Designing a minibinder against a HIT domain-containing protein

A proline sits near the start of a helix on our target, with a histidine and a glutamine about one turn further along. The target is a HIT domain-containing protein from an Oceanospirillaceae bacterium, and facing that helix is a minibinder of 74 residues. Every structure and binding effect here is predicted by computation, not measured in a laboratory.

The target sequence is: MLAQPTDFHLDPRLEADCEFVVDLPISRLLLMNNASVPWFILVPRVDEATEMTHLAMPIQHQLLAEVNQVSQLLEQLYQPQNLNIGALGNVVSQLHIHVIGRFHSDPAWPSPVWGNLPNKPYIASELPKMLDKIRQRLG

The starting binder is: MTKEEFKKYYEQLKPTLSSLIDTYVLFYGEIPDDEDFRLFVKFIIETAKEQGISEEDTKEIAFYLYDEKKEKRQ

Here is the predicted structure of the unmutated complex.
């Protein structure tokens, strides 16, 4: 009997900082544990990927579709003034795509959220219901 | 696998496989070729294993769905 190695391991810093939402066809969907802004992260489950160019083109296209799906969810749930979408691999090199709802009233406006938000975790007893609502909307 | 297992696993895997194929058709205008479809199968094997579906059964169901999609586009 041979155990197959898992190809995908989530970076420990993402695991520590985020809540698991659901696995989409290719991405693990996470919610950053900061209630100041709605902040989702998609992590393509591709072994050793650190950049978009490491993904085969059909996988890049599917990732874009999943980013758009999450963007539409965020717009429906939170009605942000706009979105910030990006990948920042300087600290966590594992490829991960941020989709963040922004408001003129948010604590970081107009700056990027990195380094500009208070430490404001979600209330732990409220997280399961919020995550279930997100999961239901996704599918 | 049994007929009952096939029906169960088919219903479990169909939404994900359909999404992958339909997104591909959106971007390329055609059903994925075998090589591109095998890329998609790699993504579902680990998730299906967590749901109790063997790699061999996952491949069998995945290619059954793929063949269905190809026939319906005639």
């Amino acid at each position: 009997m041979l155990a197959q190695p898992t190809d995908f391991h989530l970076d420990p810093r993402l695991e520590a900082d985020c809540e698991f939402v659901v696995d989409l066809p290719i991405s693990r969907l996470l919610l950053m544990n900061n209630a100041s802004v709605p902040w989702f992260i998609l992590v393509p489950r591709v072994d050793e990927a650190t950049e978009m160019t490491h993904l085969a083109m059909p996988i890049q296209h599917q990732l874009l579709a999943e980013v758009n799906q999450v963007s539409q969810l965020l717009e429906q749930l939170y009605q942000p003034q706009n979105l910030n979408i990006g990948a920042l691999g300087n600290v966590v090199s594992q490829l991960h795509i941020h989709v963040i709802g922004r408001f003129h009233s948010d604590p970081a406006w107009p700056s990027p959220v990195w380094g500009n938000l208070p430490n404001k975790p979600y209330i732990a007893s409220e997280l399961p219901k919020m995550l279930d609502k997100i999961r239901q909307r996704l599918g | 696998m049994t007929k009952e297992e096939f029906k169960k696993y088919y219903e479990q895997l169909k939404p994900t496989l359909s999404s992958l194929i339909d997104t591909y058709v959106l971007f390329y205008g055609e059903i994925p070729d075998d090589e591109d479809f095998r890329l998609f199968v790699k993504f579902i094997i680990e998730t299906a294993k967590e749901q109790g579906i063997s790699e061999e059964d996952t491949k069998e169901i995945a290619f059954y769905l793929y063949d269905e999609k190809k026939e319906k586009r005639q």

Those three target residues are Pro58, His61 and Gln62. The binder's first helix lies against them and Pro25, while its second covers Ile26, Val46 and Ile59. Every substitution is in the binder, and each candidate is built from and compared with the working design, the best so far.

We begin with glycine in place of Leu20, a first-helix residue resting on the target's Pro25 and Gln62. Computed binding goes down sharply, and the binder can no longer be placed with confidence. Glycine probably costs both nonpolar contact and helix stability.

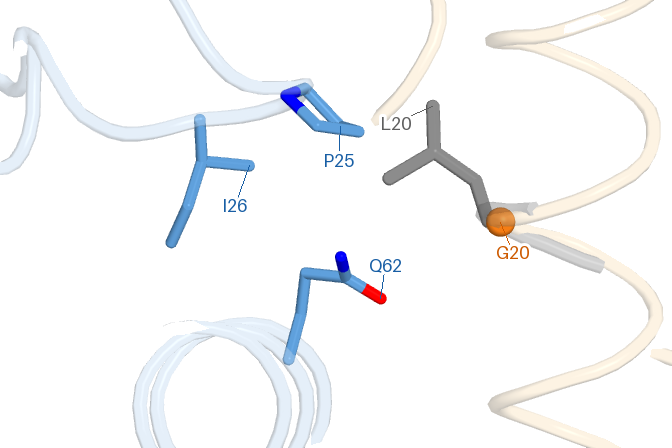
Glycine (orange) in place of Leu20 (gray), laid onto the earlier pose, with the target's Pro25, Ile26 and Gln62 in blue. The close-ups each come from a single predicted structure, whose polar contacts are dashed; a bond that most other predictions lack is treated as absent in the text.

Next come isoleucine in place of Thr16, which touches the target's Pro25, and aspartate in place of Thr23, which packs against Gln62 and hydrogen-bonds to it. The pair scores below the working design. Ile16 still meets Pro25, and Asp23 keeps the hydrogen bond but shifts its packing to Ala65. Threonine may fit Gln62 better, though either substitution could be responsible.

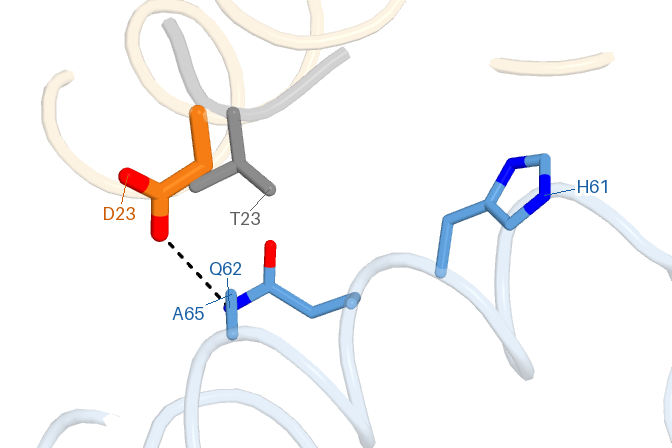
Aspartate in place of Thr23, with the target's His61, Gln62 and Ala65.

Now consider methionine in place of Tyr24, whose ring lies on the target's Pro58. Predicted affinity decreases greatly, and no reliable pose emerges. Aromatic rings stack well on proline, and a flexible chain may be a poor replacement.

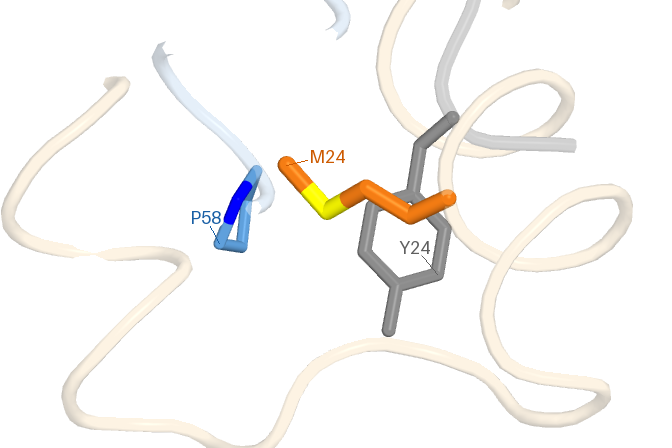
Methionine in place of Tyr24, beside the target's Pro58.

One turn along, we have phenylalanine in place of Tyr28, which contacts the target's Pro58 and His61 and hydrogen-bonds to the histidine. The calculation strongly disfavors it and leaves the binder's position uncertain. Only a hydroxyl is removed, which suggests that its hydrogen bond matters.

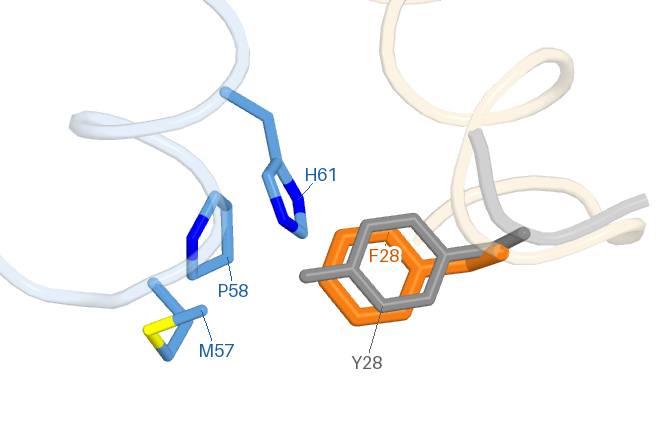
Phenylalanine in place of Tyr28, with the target's Met57, Pro58 and His61.

The next candidate has arginine in place of Lys49, a second-helix residue with no lasting target contact. Computed binding is about level, and lysine stays. Arginine finds no steady partner either, although the binder's Lys42 gains a hydrogen bond to the target's Gln4.

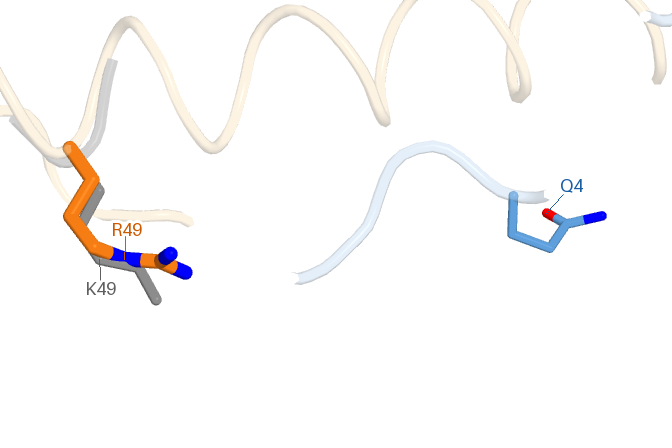
Arginine in place of Lys49, with the target's Gln4.

On the same helix, take isoleucine in place of Phe43, which covers the target's Ile26, Val46 and Ile59. Predicted affinity increases, and this becomes the working design. Ile43 keeps those partners and adds Arg45. The binder's Thr47 now reaches Asp23 and Arg45, and its Asp36 reaches Pro58. A smaller hydrophobic side chain may let the helix settle closer.

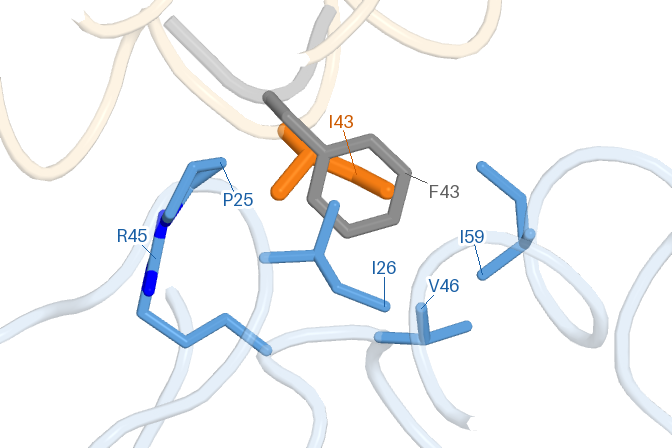
Isoleucine in place of Phe43, among the target's Ile26, Arg45, Val46 and Ile59.

Then comes tryptophan in place of Phe27, which leans on the target's His61 and Leu64. This is predicted to weaken binding. Tryptophan touches the same residues, but the binder's Thr23 loses its hydrogen bond to Gln62, perhaps because the larger ring nudges the helix.

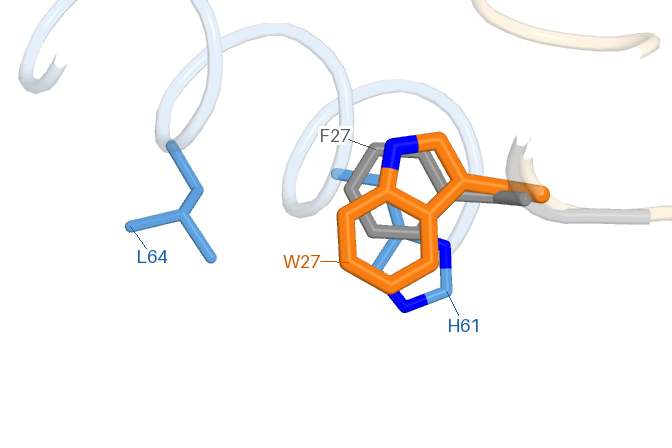
Tryptophan in place of Phe27, with the target's His61 and Leu64.

Two substitutions arrive together: glutamine in place of Leu20, over the target's Pro25 and Gln62, and glutamate in place of Asp36, against Pro58. The candidate scores far below the working design, with no dependable pose. A polar amide may suit Pro25 poorly, but its effect cannot be separated from the glutamate's.

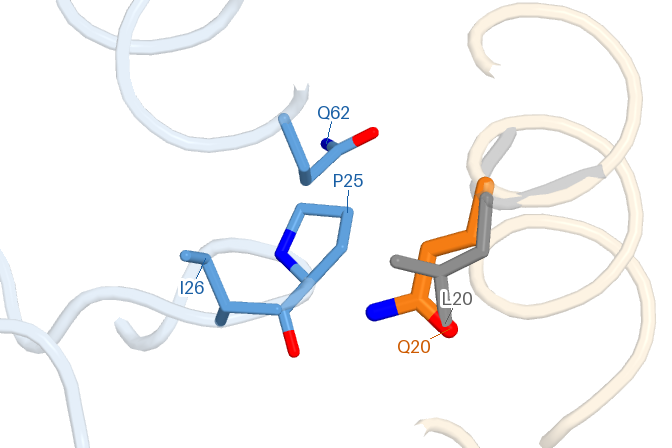
Glutamine in place of Leu20, laid onto the earlier pose near the target's Pro25, Ile26 and Gln62.

What about glycine in place of Ile43, which sits among the target's Ile26, Arg45, Val46 and Ile59? Computed binding falls steeply, and the arrangement of the complex becomes uncertain. This patch apparently welcomes something smaller than phenylalanine but still needs filling.

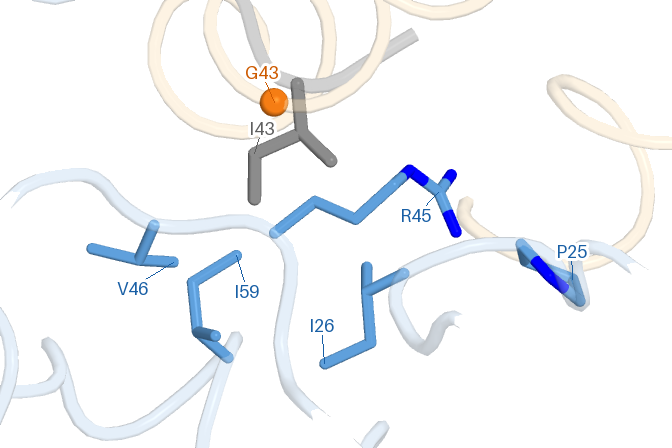
Glycine in place of Ile43, with the target's Ile26, Arg45, Val46 and Ile59.

In the third helix, we have methionine in place of Glu55, which has no steady hold on the target. Predicted affinity is essentially unchanged, so glutamate remains. Methionine makes no stable contact either, which probably explains the indifference.

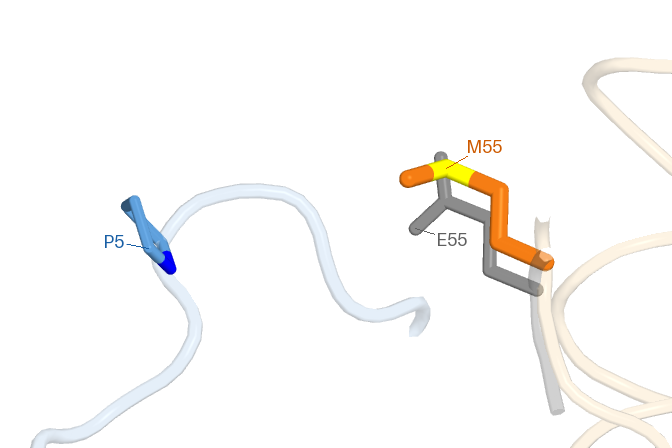
Methionine in place of Glu55, with the target's Pro5.

Back in the first helix, the candidate is isoleucine in place of Leu20, the neighbor of the target's Pro25 and Gln62. The calculation favors it, and it is carried forward. Ile20 keeps only Pro25, while the binder's Phe40 gains contact with Ile26 and Gln62. The different branching may preserve a nonpolar surface while making room for that ring.

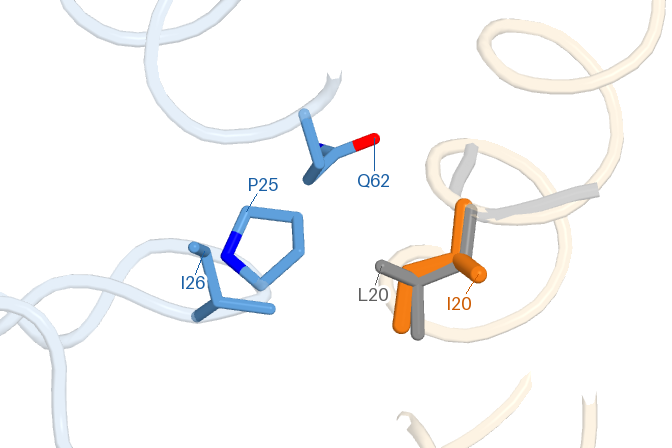
Isoleucine in place of Leu20, with the target's Pro25, Ile26 and Gln62.

Next is serine in place of Thr47, which rests against the target's Asp23 and Arg45. Computed binding goes down. Serine still touches Asp23 and adds a hydrogen bond to it, but loses Arg45, so threonine's methyl group may supply useful packing in this design.

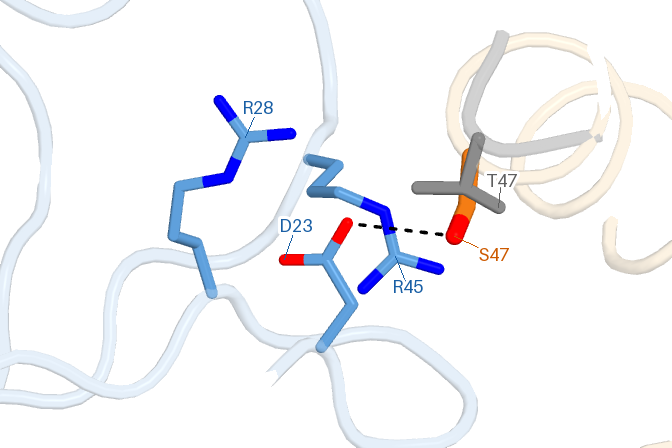
Serine in place of Thr47, with the target's Asp23, Arg28 and Arg45.

Now take tyrosine in place of Phe27, the ring beside the target's His61 and Leu64. Predicted affinity decreases sharply, and no trustworthy pose remains. The added hydroxyl may be hard to accommodate near leucine, though there are no contacts to confirm it.

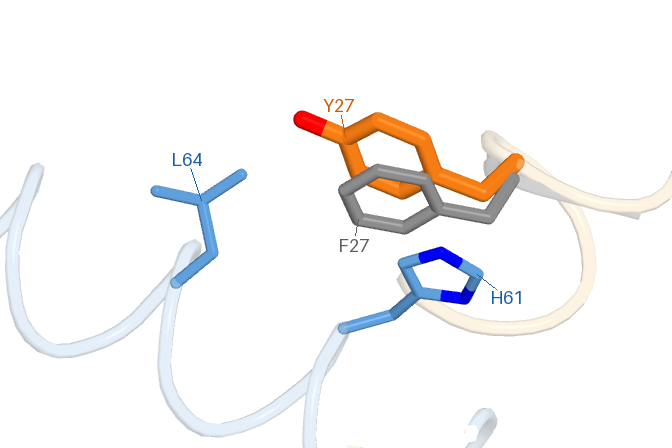
Tyrosine in place of Phe27, laid onto the earlier pose by the target's His61 and Leu64.

Another pair puts leucine in place of Ile20, on the target's Pro25, and proline in place of Tyr28, the partner of Pro58 and His61. This is predicted to weaken binding greatly, and the binder has no clear placement. Earlier designs dock with Leu20, so suspicion falls on proline, which removes the ring and hydroxyl and tends to disrupt helices.

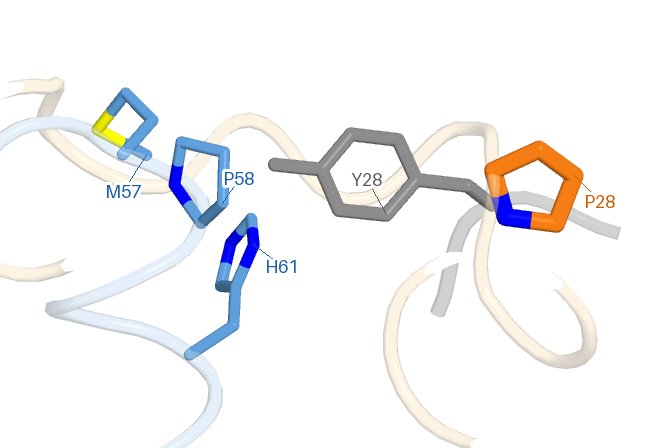
Proline in place of Tyr28, laid onto the earlier pose with the target's Met57, Pro58 and His61.

The following candidate combines asparagine in place of Ser19, which only grazes the target's Pro25 and Gln62, with threonine in place of Glu46, which lies against the similarly charged Asp7. Computed binding goes up, and both enter the working design. Asn19 rests on Pro25 and hydrogen-bonds to Gln62, while Thr46 touches Asp7 and Phe8. The new contacts, relief of charge repulsion, or both could explain the gain.

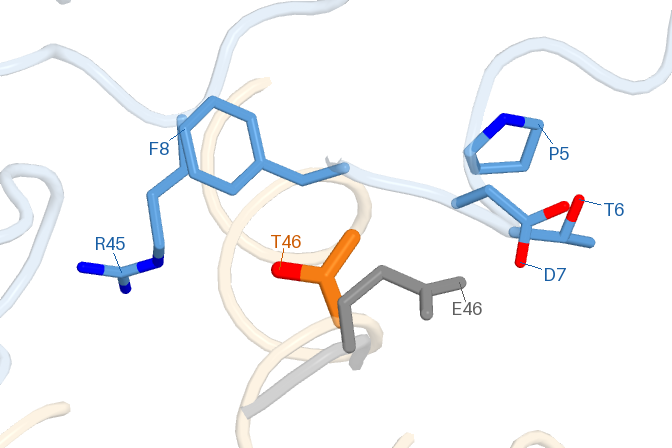
Threonine in place of Glu46, with the target's Thr6, Asp7 and Phe8.

On this background we see serine in place of Thr47 again, the threonine still touching the target's Asp23 and Arg45. It scores about level with the working design, and threonine stays. Serine again loses Arg45, so the contacts do not explain why the earlier penalty disappears.

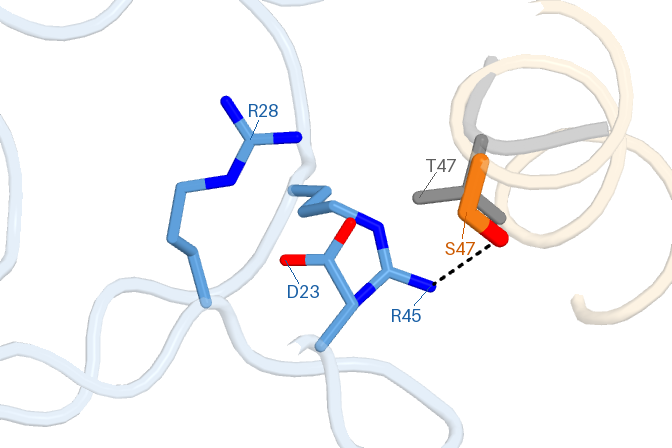
Serine in place of Thr47, near the target's Asp23, Arg28 and Arg45.

Then we have alanine in place of Lys59, a third-helix residue without a consistent target partner. Computed binding hardly moves, and lysine is kept. Alanine also makes no steady contact, as expected away from the interface.

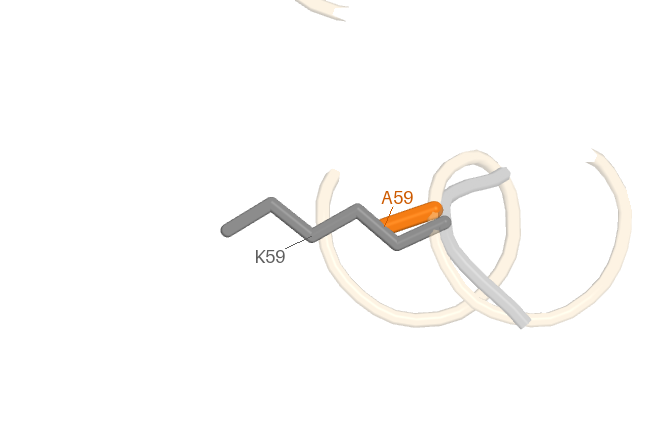
Alanine in place of Lys59, with no target residue near enough to draw.

Now serine in place of Thr47, over the target's Asp23 and Arg45, comes with arginine in place of Glu50, which sits near the negative Asp23 and forms a salt bridge with Arg28. Predicted affinity stays about the same, and neither is adopted. Ser47 hydrogen-bonds to Asp23, and the binder's Lys49 to Thr6. Arg50 touches Phe20 and pairs with Asp23, but lies against the positive Arg28. Reversing the charge seems simply to swap which neighbor attracts and which repels.

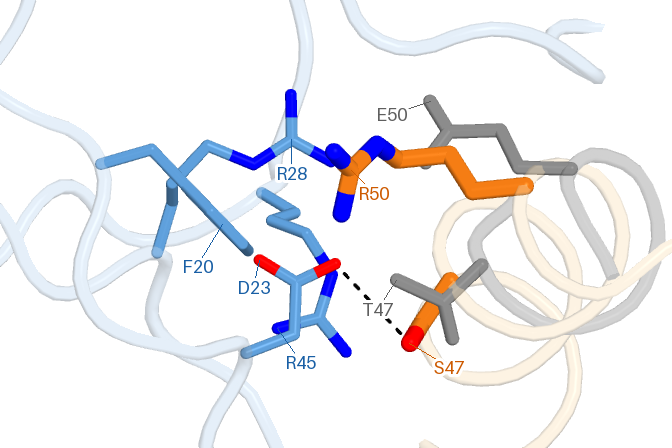
Arginine in place of Glu50 and serine in place of Thr47, with the target's Phe20, Asp23, Arg28 and Arg45.

The best design overall carries Asn19, Ile20, Ile43 and Thr46. Its computed binding is far above that of the start, and its interface is confidently predicted.

Its sequence is: MTKEEFKKYYEQLKPTLSNIIDTYVLFYGEIPDDEDFRLFVKIIITTAKEQGISEEDTKEIAFYLYDEKKEKRQ

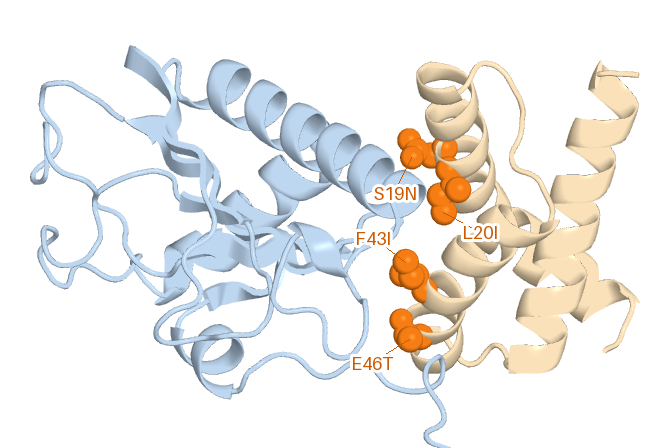
The final complex, with the target pale blue, the binder pale orange and the side chains that differ from the start as orange spheres.

So what does this target want? Around its Pro58, His61 and Leu64, the predictions favor particular rings on the binder: tyrosine at 24, phenylalanine at 27, and tyrosine at 28 with its hydroxyl on the histidine. They favor isoleucine at 20 against the target's Pro25 and at 43 against Ile26, Val46 and Ile59, with the binder's Phe40 packed alongside. At the edges, the favored design offers the target's Gln62 neutral hydrogen-bonding partners at 19 and 23, and sets an uncharged threonine at 46 beside Asp7, though these positions change only in paired substitutions. Threonine at 47 does at least as well as serine.

The predictions argue against glycine at 20 or 43, losing the ring at 24 or the hydroxyl at 28, and a larger or more polar ring at 27. Less certainly, they disfavor glutamine at 20 and proline at 28. They show little to gain from the substitutions tried at binder positions 49, 55 and 59, which make no steady contact with the target.